The starting design is a nanobody set against a largely helical face of a DUF1987 domain-containing protein from a Bacteroidales bacterium.

Target sequence: MKDLRIEGTKYTPEIIFDCTNKHFSISGNSRPENADAFFKEVFNWFEINGEEVMKLDAVGLIIDLEYFNSSSSKQILNILYKLEYLNPNNTVIKWYYDDEDEEILDAGKEFEEVTSLSFEFHKKR

Starting nanobody: QVQLVESGGGLVQVGGSLRLSCVVSGSIDYVLILGWYRQAPGKRREMVADIDDSGRTKYAGSVKGRFTISRDNAKKTSYLQMNNVKPEDTGVYYCRLPYEGDYWGQGTQVTVSS

Here is the predicted structure of the unmutated complex.
């Protein structure tokens, strides 16, 4: 199965899902014109690679977003629910936030509240 | 508003079969995960089976090999095929949608008679 690698743009995040190297990240900015269309590739990746994700002894998903709009927030939460379903016991969400950006931290806390996943909150420098 | 409606419950003899259905309706475009739970008299509600949008399934150990969950994504419908039913399968069966608000159906009674 292939890794997922999407290059970031001014409006869309970089996404790397690499089971071989156990590197999972979503970073940059997320305000695509059509969030369903942009994130479709991510959910297609889960459709193909879900069994490999289920077998991993560790999934550390790095969320390092400077900004995301409400449609992206829904898609990110669905990715978290997907990981919760596939590998709840070995998934840790590594949520990065800037000290000055209370909205990003607050969003992470909200996602922690509505999921059963373990979160780590990492202040950026 | 999201609503879940179960159907197909009723009386079934030990060793028999029964098929439950759950239709999801309302303001929801995509159903990520559909689940079936049950509650026997005097007991806590327990997971029976669930299924994701790709067709991956999980089963409680007590029903594995006897029950099969499936779904029709176009109809936003989940099915629970109950085969070789036992007295301990008696209870109220609930459909669950854990996405966007964690919705539950009203339940459908299944009674296994000897």
């Amino acid at each position: 199965m292939k890794d997922l690698r999407i290059e970031g743009t001014k409006y869309t995040p970089e996404i790397i899902f690499d089971c071989t190297n156990k590197h999972f990240s979503i970073s940059g900015n997320s305000r695509p014109e059509n969030a369903d269309a942009f994130f479709k590739e991510v959910f297609n990746w889960f459709e193909i690679n879900g069994e490999e994700v289920m077998k991993l002894d560790a999934v550390g998903l790095i969320i390092d977003l400077e900004y995301f709009n409400s449609s992206s927030s829904k898609q990110i939460l669905n990715i978290l629910y997907k990981l919760e379903y596939l590998n709840p016991n070995n998934t840790v969400i590594k949520w990065y936030y800037d000290d000055e950006d209370e909205e990003i931290l607050d969003a992470g806390k909200e996602f922690e509240e509505v999921t059963s996943l373990s979160f780590e909150f990492h202040k950026k420098r | 508003q999201v609503q879940l409606v179960e159907s197909g419950g009723g009386l079934v003899q030990v060793g028999g079969s029964l098929r439950l259905s759950c239709v999801v309706s309302g303001s929801i475009d995509y159903v990520l995960i559909l689940g079936w739970y049950r509650q026997a008299p005097g007991k806590r509600r327990e997971m029976v089976a669930d299924i994701d949008d790709s067709g991956r399934t999980k089963y409680a150990g007590s029903v594995k090999g006897r029950f099969t969950i499936s779904r029709d994504n176009a109809k936003k419908t989940s099915y629970l095929q109950m085969n070789n039913v036992k007295p301990e399968d008696t209870g109220v069966y609930y459909c669950r949608l854990p996405y966007e608000g964690d919705y539950w159906g009203q339940g459908t009674q299944v009674t296994v008679s000897s």

Residues are numbered sequentially along each chain, not by an antibody scheme. All structures and binding changes here are a computational model's predictions, not observations.

The nanobody's CDR2 gathers around the target's Y85, touching it through D50, D52, R56 and K58, while D52 and D53 form salt bridges with the target's K82. From CDR1, L32 lies against the target's N78 and Y81, and I33 against Y85. From CDR3, Y99 meets the target's Y81 and E100 pairs with its K74. Each design is made from, and compared with, the parent sequence, meaning the best one so far.

## Design 1: I51D+D52Y

In CDR2, I51 only grazes the target's Y85, whereas D52 rests against that ring and pairs with K82. Together, I51D+D52Y is predicted to destabilize the complex greatly, and no reliable binding mode emerges. Losing the salt bridge or charging a hydrophobic position could each be responsible.

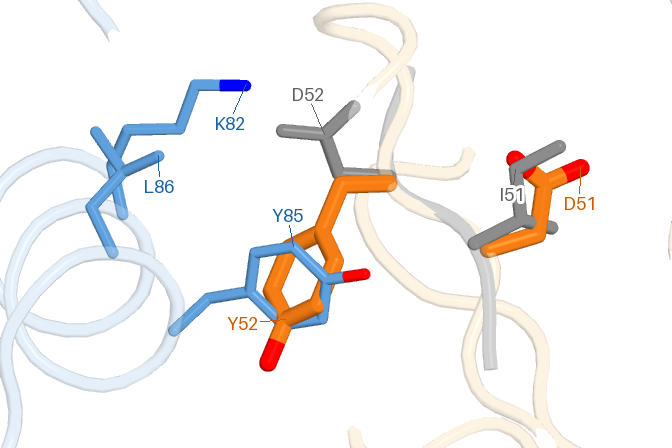
I51D+D52Y overlaid on the parent's pose near target K82, Y85 and L86, with old side chains gray, new ones orange and target residues blue. In every panel, a dashed line is a polar contact in that particular model; the description keeps to bonds found in a majority of the models.

## Design 2: L32R

L32R replaces the CDR1 leucine lying against the target's N78 and Y81. It is predicted to diminish binding sharply, leaving the nanobody's placement uncertain. A long cationic side chain probably fits poorly into a packing site so near the target's K82.

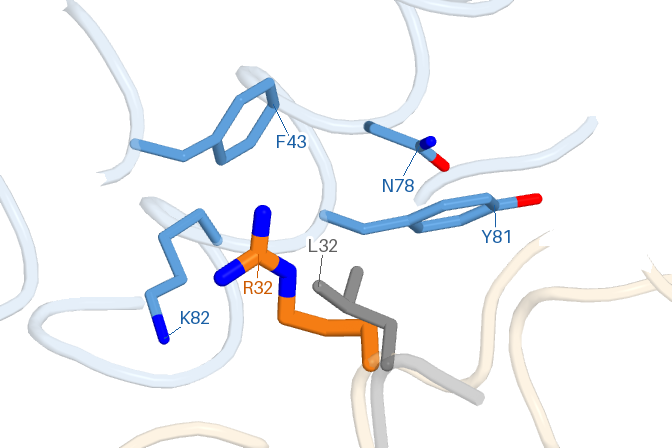
L32R overlaid on the parent's pose, with target F43, N78, Y81 and K82.

## Design 3: L32S

L32S puts a small polar residue at the same contact with the target's N78 and Y81. This too is predicted to destabilize the complex severely, and the model finds no dependable arrangement. With both arginine and serine faring badly, the site appears to need leucine's hydrophobic surface.

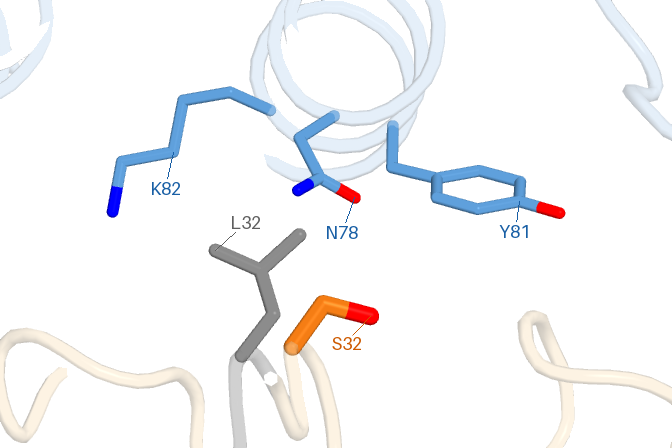
L32S beside target N78, Y81 and K82.

## Design 4: S54T

S54 of CDR2 touches the target's E47, and S54T adds a methyl group to it. The mutation is predicted to diminish binding. Threonine still touches E47, so the contacts do not explain the loss, though branching next to the backbone may strain the loop.

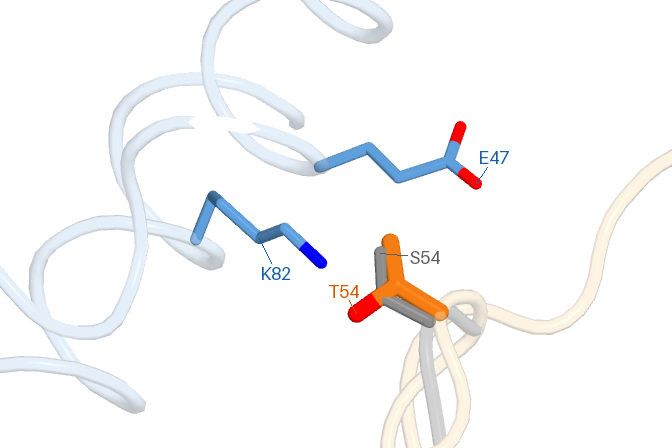
S54T beside target E47 and K82.

## Design 5: D52G+K58A

D52G+K58A trims two CDR2 residues that touch the target's Y85: D52, which also pairs with K82, and K58, which hydrogen-bonds to the Y85 backbone. The pair is predicted to destabilize the complex greatly, with no credible docking left. Both polar links are necessarily gone, but their shares of the loss cannot be separated.

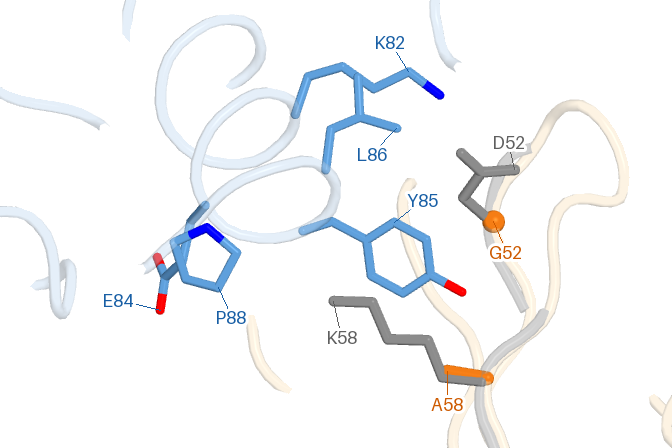
D52G+K58A overlaid on the parent's pose, with target K82, E84, Y85, L86 and P88.

## Design 6: D52S

D52S alters only the aspartate that meets the target's K82 and Y85. By itself it is predicted to diminish binding steeply, and the pose becomes unreliable. Serine is polar but uncharged, which suggests that a carboxylate facing K82 matters and that neighboring D53 cannot do the job alone.

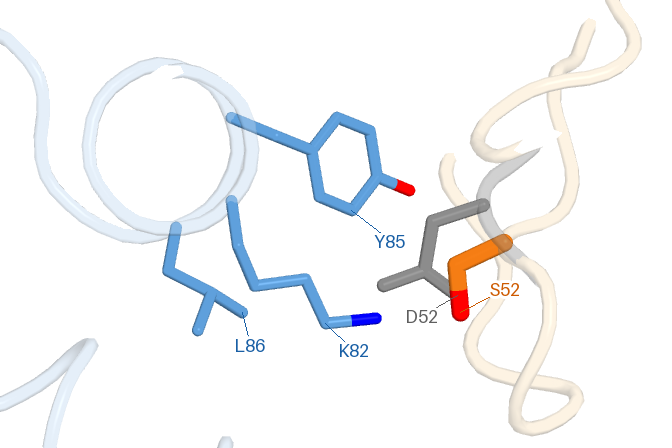
D52S beside target K82, Y85 and L86.

## Design 7: S54Y

S54Y brings an aromatic ring to the spot where serine touches the target's E47. The complex is predicted to be strongly destabilized, with no well-defined placement of the nanobody. There may be too little room for a ring between this loop and the target helix.

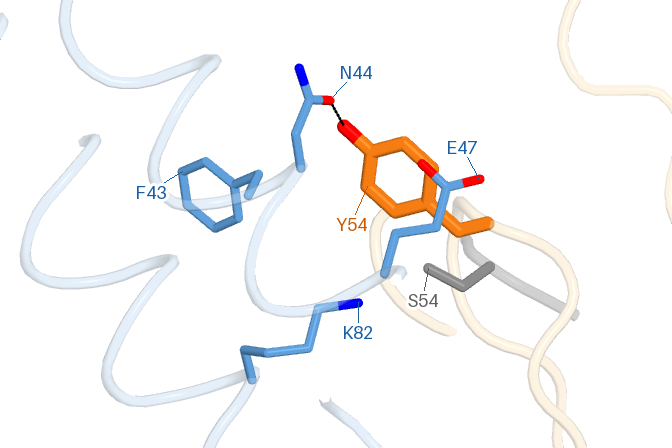
S54Y beside target F43, N44, E47 and K82.

## Design 8: R56I

R56 of CDR2 hydrogen-bonds to the backbone of the target's F46 and E47, touches G50 and pairs with E51, but also sits near the like-charged K82. R56I is predicted to boost binding and joins the parent sequence. Isoleucine nestles against the target's G50, E51, M54, Y85 and L86, keeping the bond from its own backbone to Y85. Covering this largely hydrophobic patch and relieving the repulsion apparently outweigh the lost polar contacts.

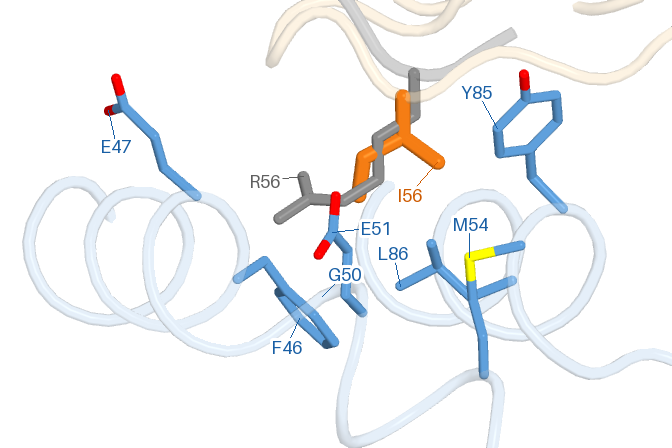
R56I among target F46, E47, G50, E51, M54, Y85 and L86.

## Design 9: I56V

I56V shortens by one carbon the isoleucine now reaching the target's M54, Y85 and L86. This is predicted to diminish binding drastically, and the model cannot settle on a pose. Hydrophobic character alone seems insufficient, since valine may be too short to span the patch.

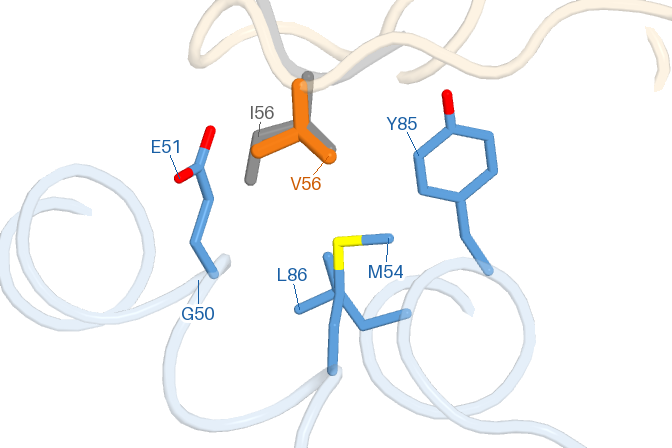
I56V near target G50, E51, M54, Y85 and L86.

## Design 10: K58V

K58 lies along the target's Y85 and hydrogen-bonds to its backbone. K58V is predicted to destabilize the complex greatly. Valine still touches Y85 but cannot make the hydrogen bond, pointing to lysine's reach and terminal amine as the useful features.

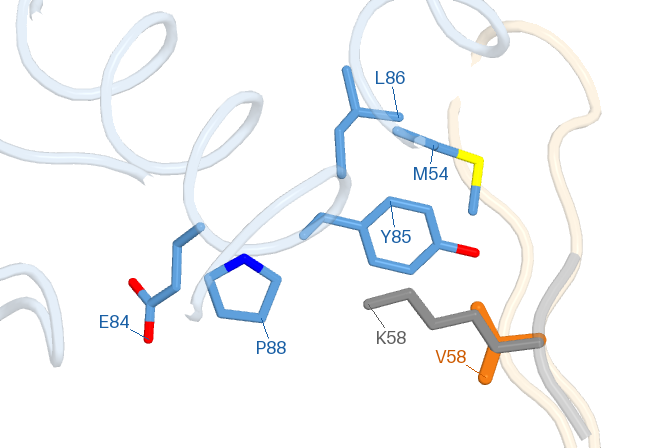
K58V near target M54, E84, Y85, L86 and P88.

## Design 11: Y99L

In the current parent sequence, Y99 of CDR3 rests against the target's Y81 and E84. With Y99L, binding is predicted to be much diminished. Leucine keeps Y81 but loses E84, and a hydrogen bond from the nanobody's D50 to Y85 and a salt bridge from its E100 to K74 do not compensate. The broad aromatic ring probably covers this surface better.

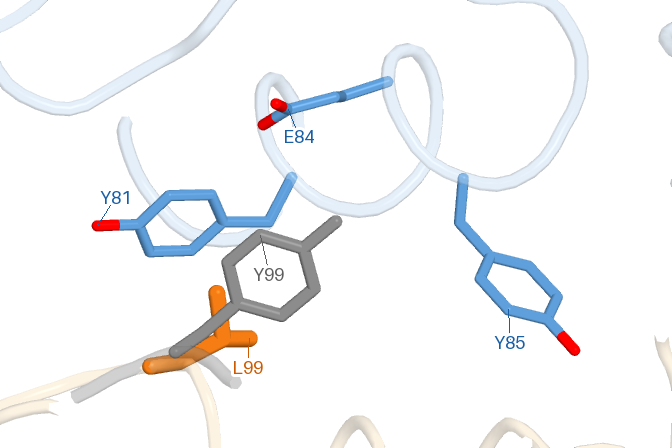
Y99L beside target Y81, E84 and Y85.

## Design 12: D50I+S54H

D50I+S54H changes two CDR2 residues: D50, which touches the target's Y85 and bonds to it through its own backbone, and S54, which touches E47. The combination is predicted to destabilize the complex severely, yielding no trustworthy pose. Histidine may crowd the loop, as suspected for tyrosine, but the loss of D50 could matter just as much.

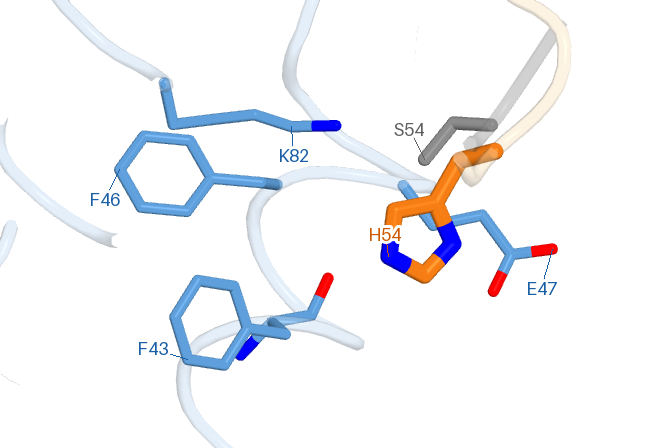
S54H, one of this design's mutations, near target F43, F46, E47 and K82.

## Design 13: I33V+I56L

I33 of CDR1 touches the target's Y85, while I56 covers the patch around M54, Y85 and L86. The conservative pair I33V+I56L is predicted to diminish binding. V33 keeps its contact, but L56 loses its packing with M54, Y85 and L86, retaining G50, E51 and the backbone bond to Y85. The nanobody's D50 also switches from a backbone to a side-chain bond with Y85. Leucine's different branching is a plausible cause, though it is not isolated.

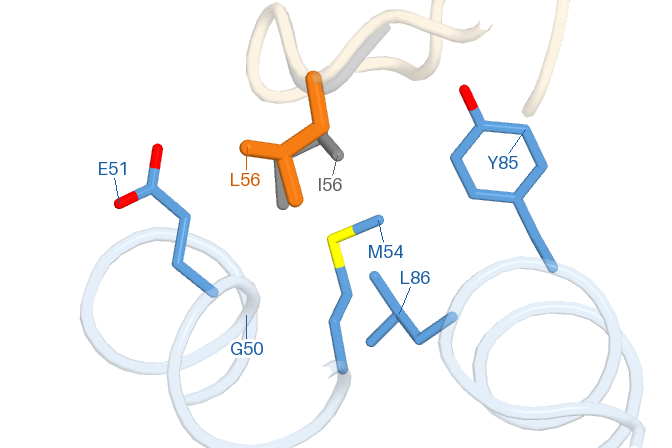
I56L, from the pair, near target G50, E51, M54, Y85 and L86.

## Design 14: L34I+S54N

L34 of CDR1 makes no lasting contact with the target, and S54 touches its E47. L34I+S54N is predicted to stabilize the complex, and both mutations enter the parent sequence. I34 also stays out of the interface and N54 still touches E47, so the contacts leave the gain unexplained. Either mutation might help shape the loops.

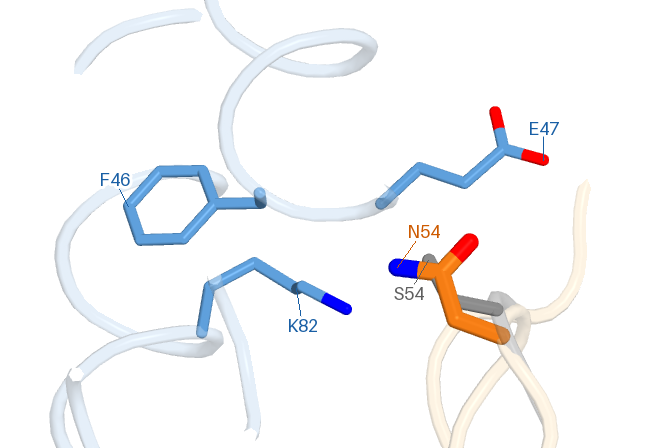
S54N, from the pair, near target F46, E47 and K82.

## Design 15: P98L

P98 in CDR3 has no steady contact with the target. P98L is predicted to boost binding greatly and is carried forward. Leucine lands on the target's Y81, and the interface rearranges: the nanobody's L32 gains F43, its I33 gains Y81, its I56 leaves G50, and its Y99 moves from Y81 and E84 to N78. The likely benefit is fuller hydrophobic enclosure of Y81, perhaps helped by freeing the loop from proline's constraint.

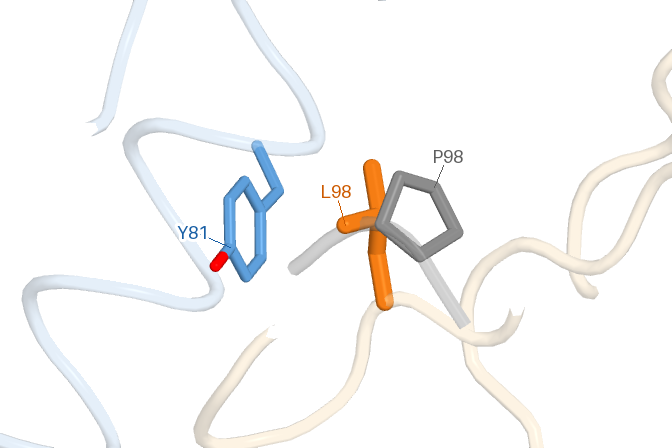
P98L beside target Y81, with the previous nanobody overlaid on the new pose.

## Design 16: K58W

K58W substitutes a large ring for the lysine that still touches the target's Y85 and bonds to its backbone. It is predicted to diminish binding heavily, and no convincing pose remains. Added bulk apparently cannot stand in for a slender, flexible hydrogen-bond donor.

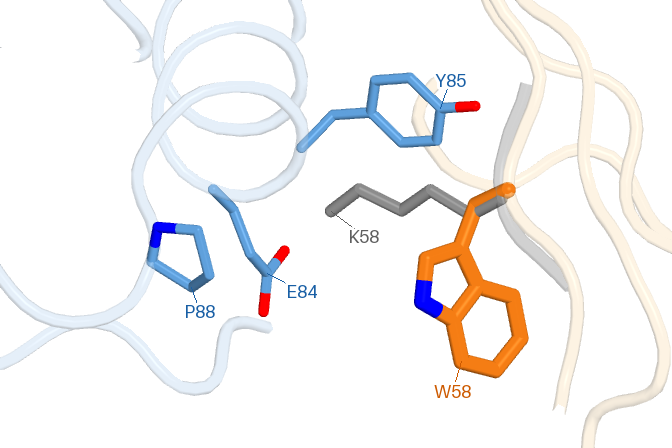
K58W overlaid on the parent's pose, with target E84, Y85 and P88.

## Design 17: N54D+E100W

N54 touches the target's E47. E100 of CDR3 now lies against the target's K74, near the like-charged D36, and bonds through its backbone to N78. N54D+E100W is predicted to destabilize the complex. The result comes despite new contacts: D54 pairs with K82 and bonds to the E47 backbone, W100 spreads over S73, K74 and L77, and the nanobody's D29 pairs with K74. Repulsion between D54 and the target's E47 may offset these gains, though tryptophan could also be responsible.

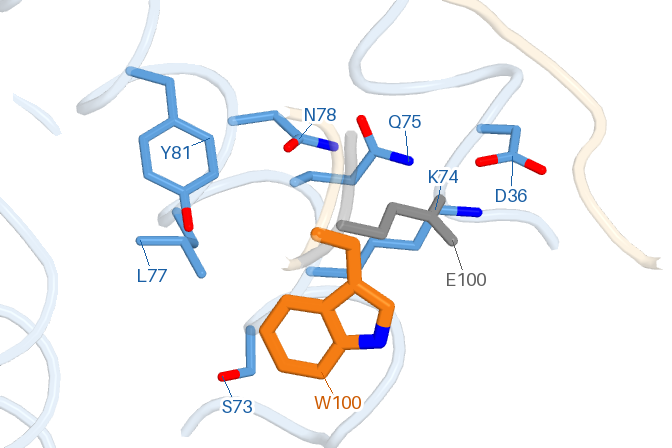
E100W, from the pair, among target D36, S73, K74, Q75, L77, N78 and Y81.

## Design 18: L32I+G101S

L32 now contacts the target's F43, N78, Y81 and K82, while the backbone of G101 in CDR3 bonds to Y81. L32I+G101S is predicted to diminish binding substantially. I32 keeps only N78 and K82, and S101 has no lasting contact. The nanobody's I33 also loses Y81, and its E100 loses the bond to N78. Either mutation could have loosened the fit around Y81.

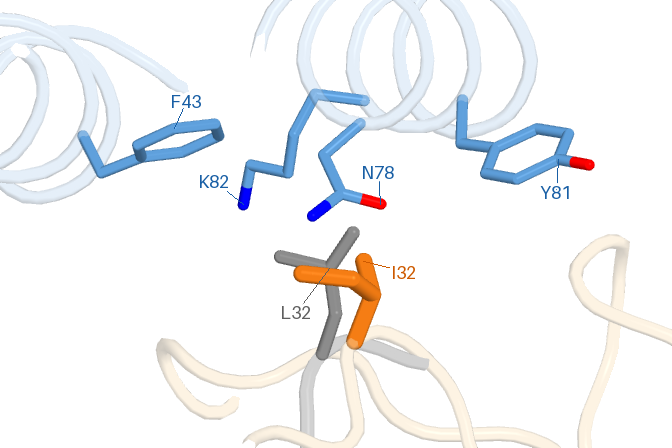
L32I, from the pair, near target F43, N78, Y81 and K82.

## Design 19: K58T

K58T offers a short hydroxyl-bearing side chain in place of the lysine bonded to the target's Y85 backbone. It is predicted to destabilize the complex greatly, leaving the binding mode unresolved. Threonine can donate a hydrogen bond but probably cannot reach far enough.

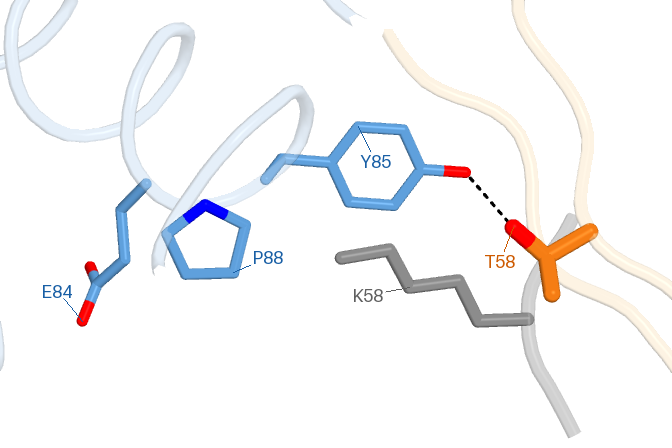
K58T near target E84, Y85 and P88.

## What the target asks of a binder

The best design overall is design 15, which carries L34I+S54N+R56I+P98L. Its interface is modelled with confidence, and it is predicted to bind far better than the start.

Final nanobody: QVQLVESGGGLVQVGGSLRLSCVVSGSIDYVLIIGWYRQAPGKRREMVADIDDNGITKYAGSVKGRFTISRDNAKKTSYLQMNNVKPEDTGVYYCRLLYEGDYWGQGTQVTVSS

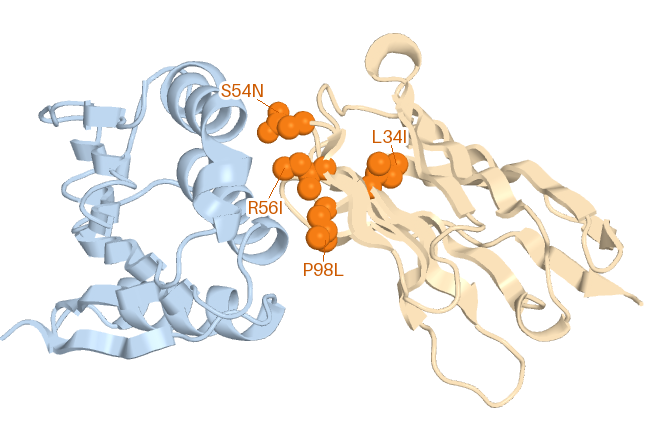
The final complex, with the target pale blue, the nanobody pale orange and side chains that differ from the start as orange spheres.

The predictions favor a binder that surrounds the target's Y81 and Y85 with well-fitted hydrophobic side chains. Around Y81, that means leucines at nanobody positions 32 and 98, supported by I33 and the backbone of G101. Near the target's M54 and Y85, it means isoleucine at position 56, where valine seems too short and leucine, tried only in a pair, covers less. Tyrosine is preferred to leucine at 99, although that comparison precedes the CDR3 rearrangement.

The favored polar anchors are aspartate at 52, facing the target's K82 together with D53, and lysine at 58, reaching the Y85 backbone. Position 54 appears to suit a compact, neutral residue without branching next to the backbone, such as serine or asparagine.

The predictions argue against charging or shrinking position 32, removing the charge at 52, replacing K58 with short or bulky residues, and putting a ring at 54. An acid at 54, beside the target's E47, also looks doubtful. Extra contacts alone do not ensure better predicted binding, and even a one-carbon change can spoil the modelled fit.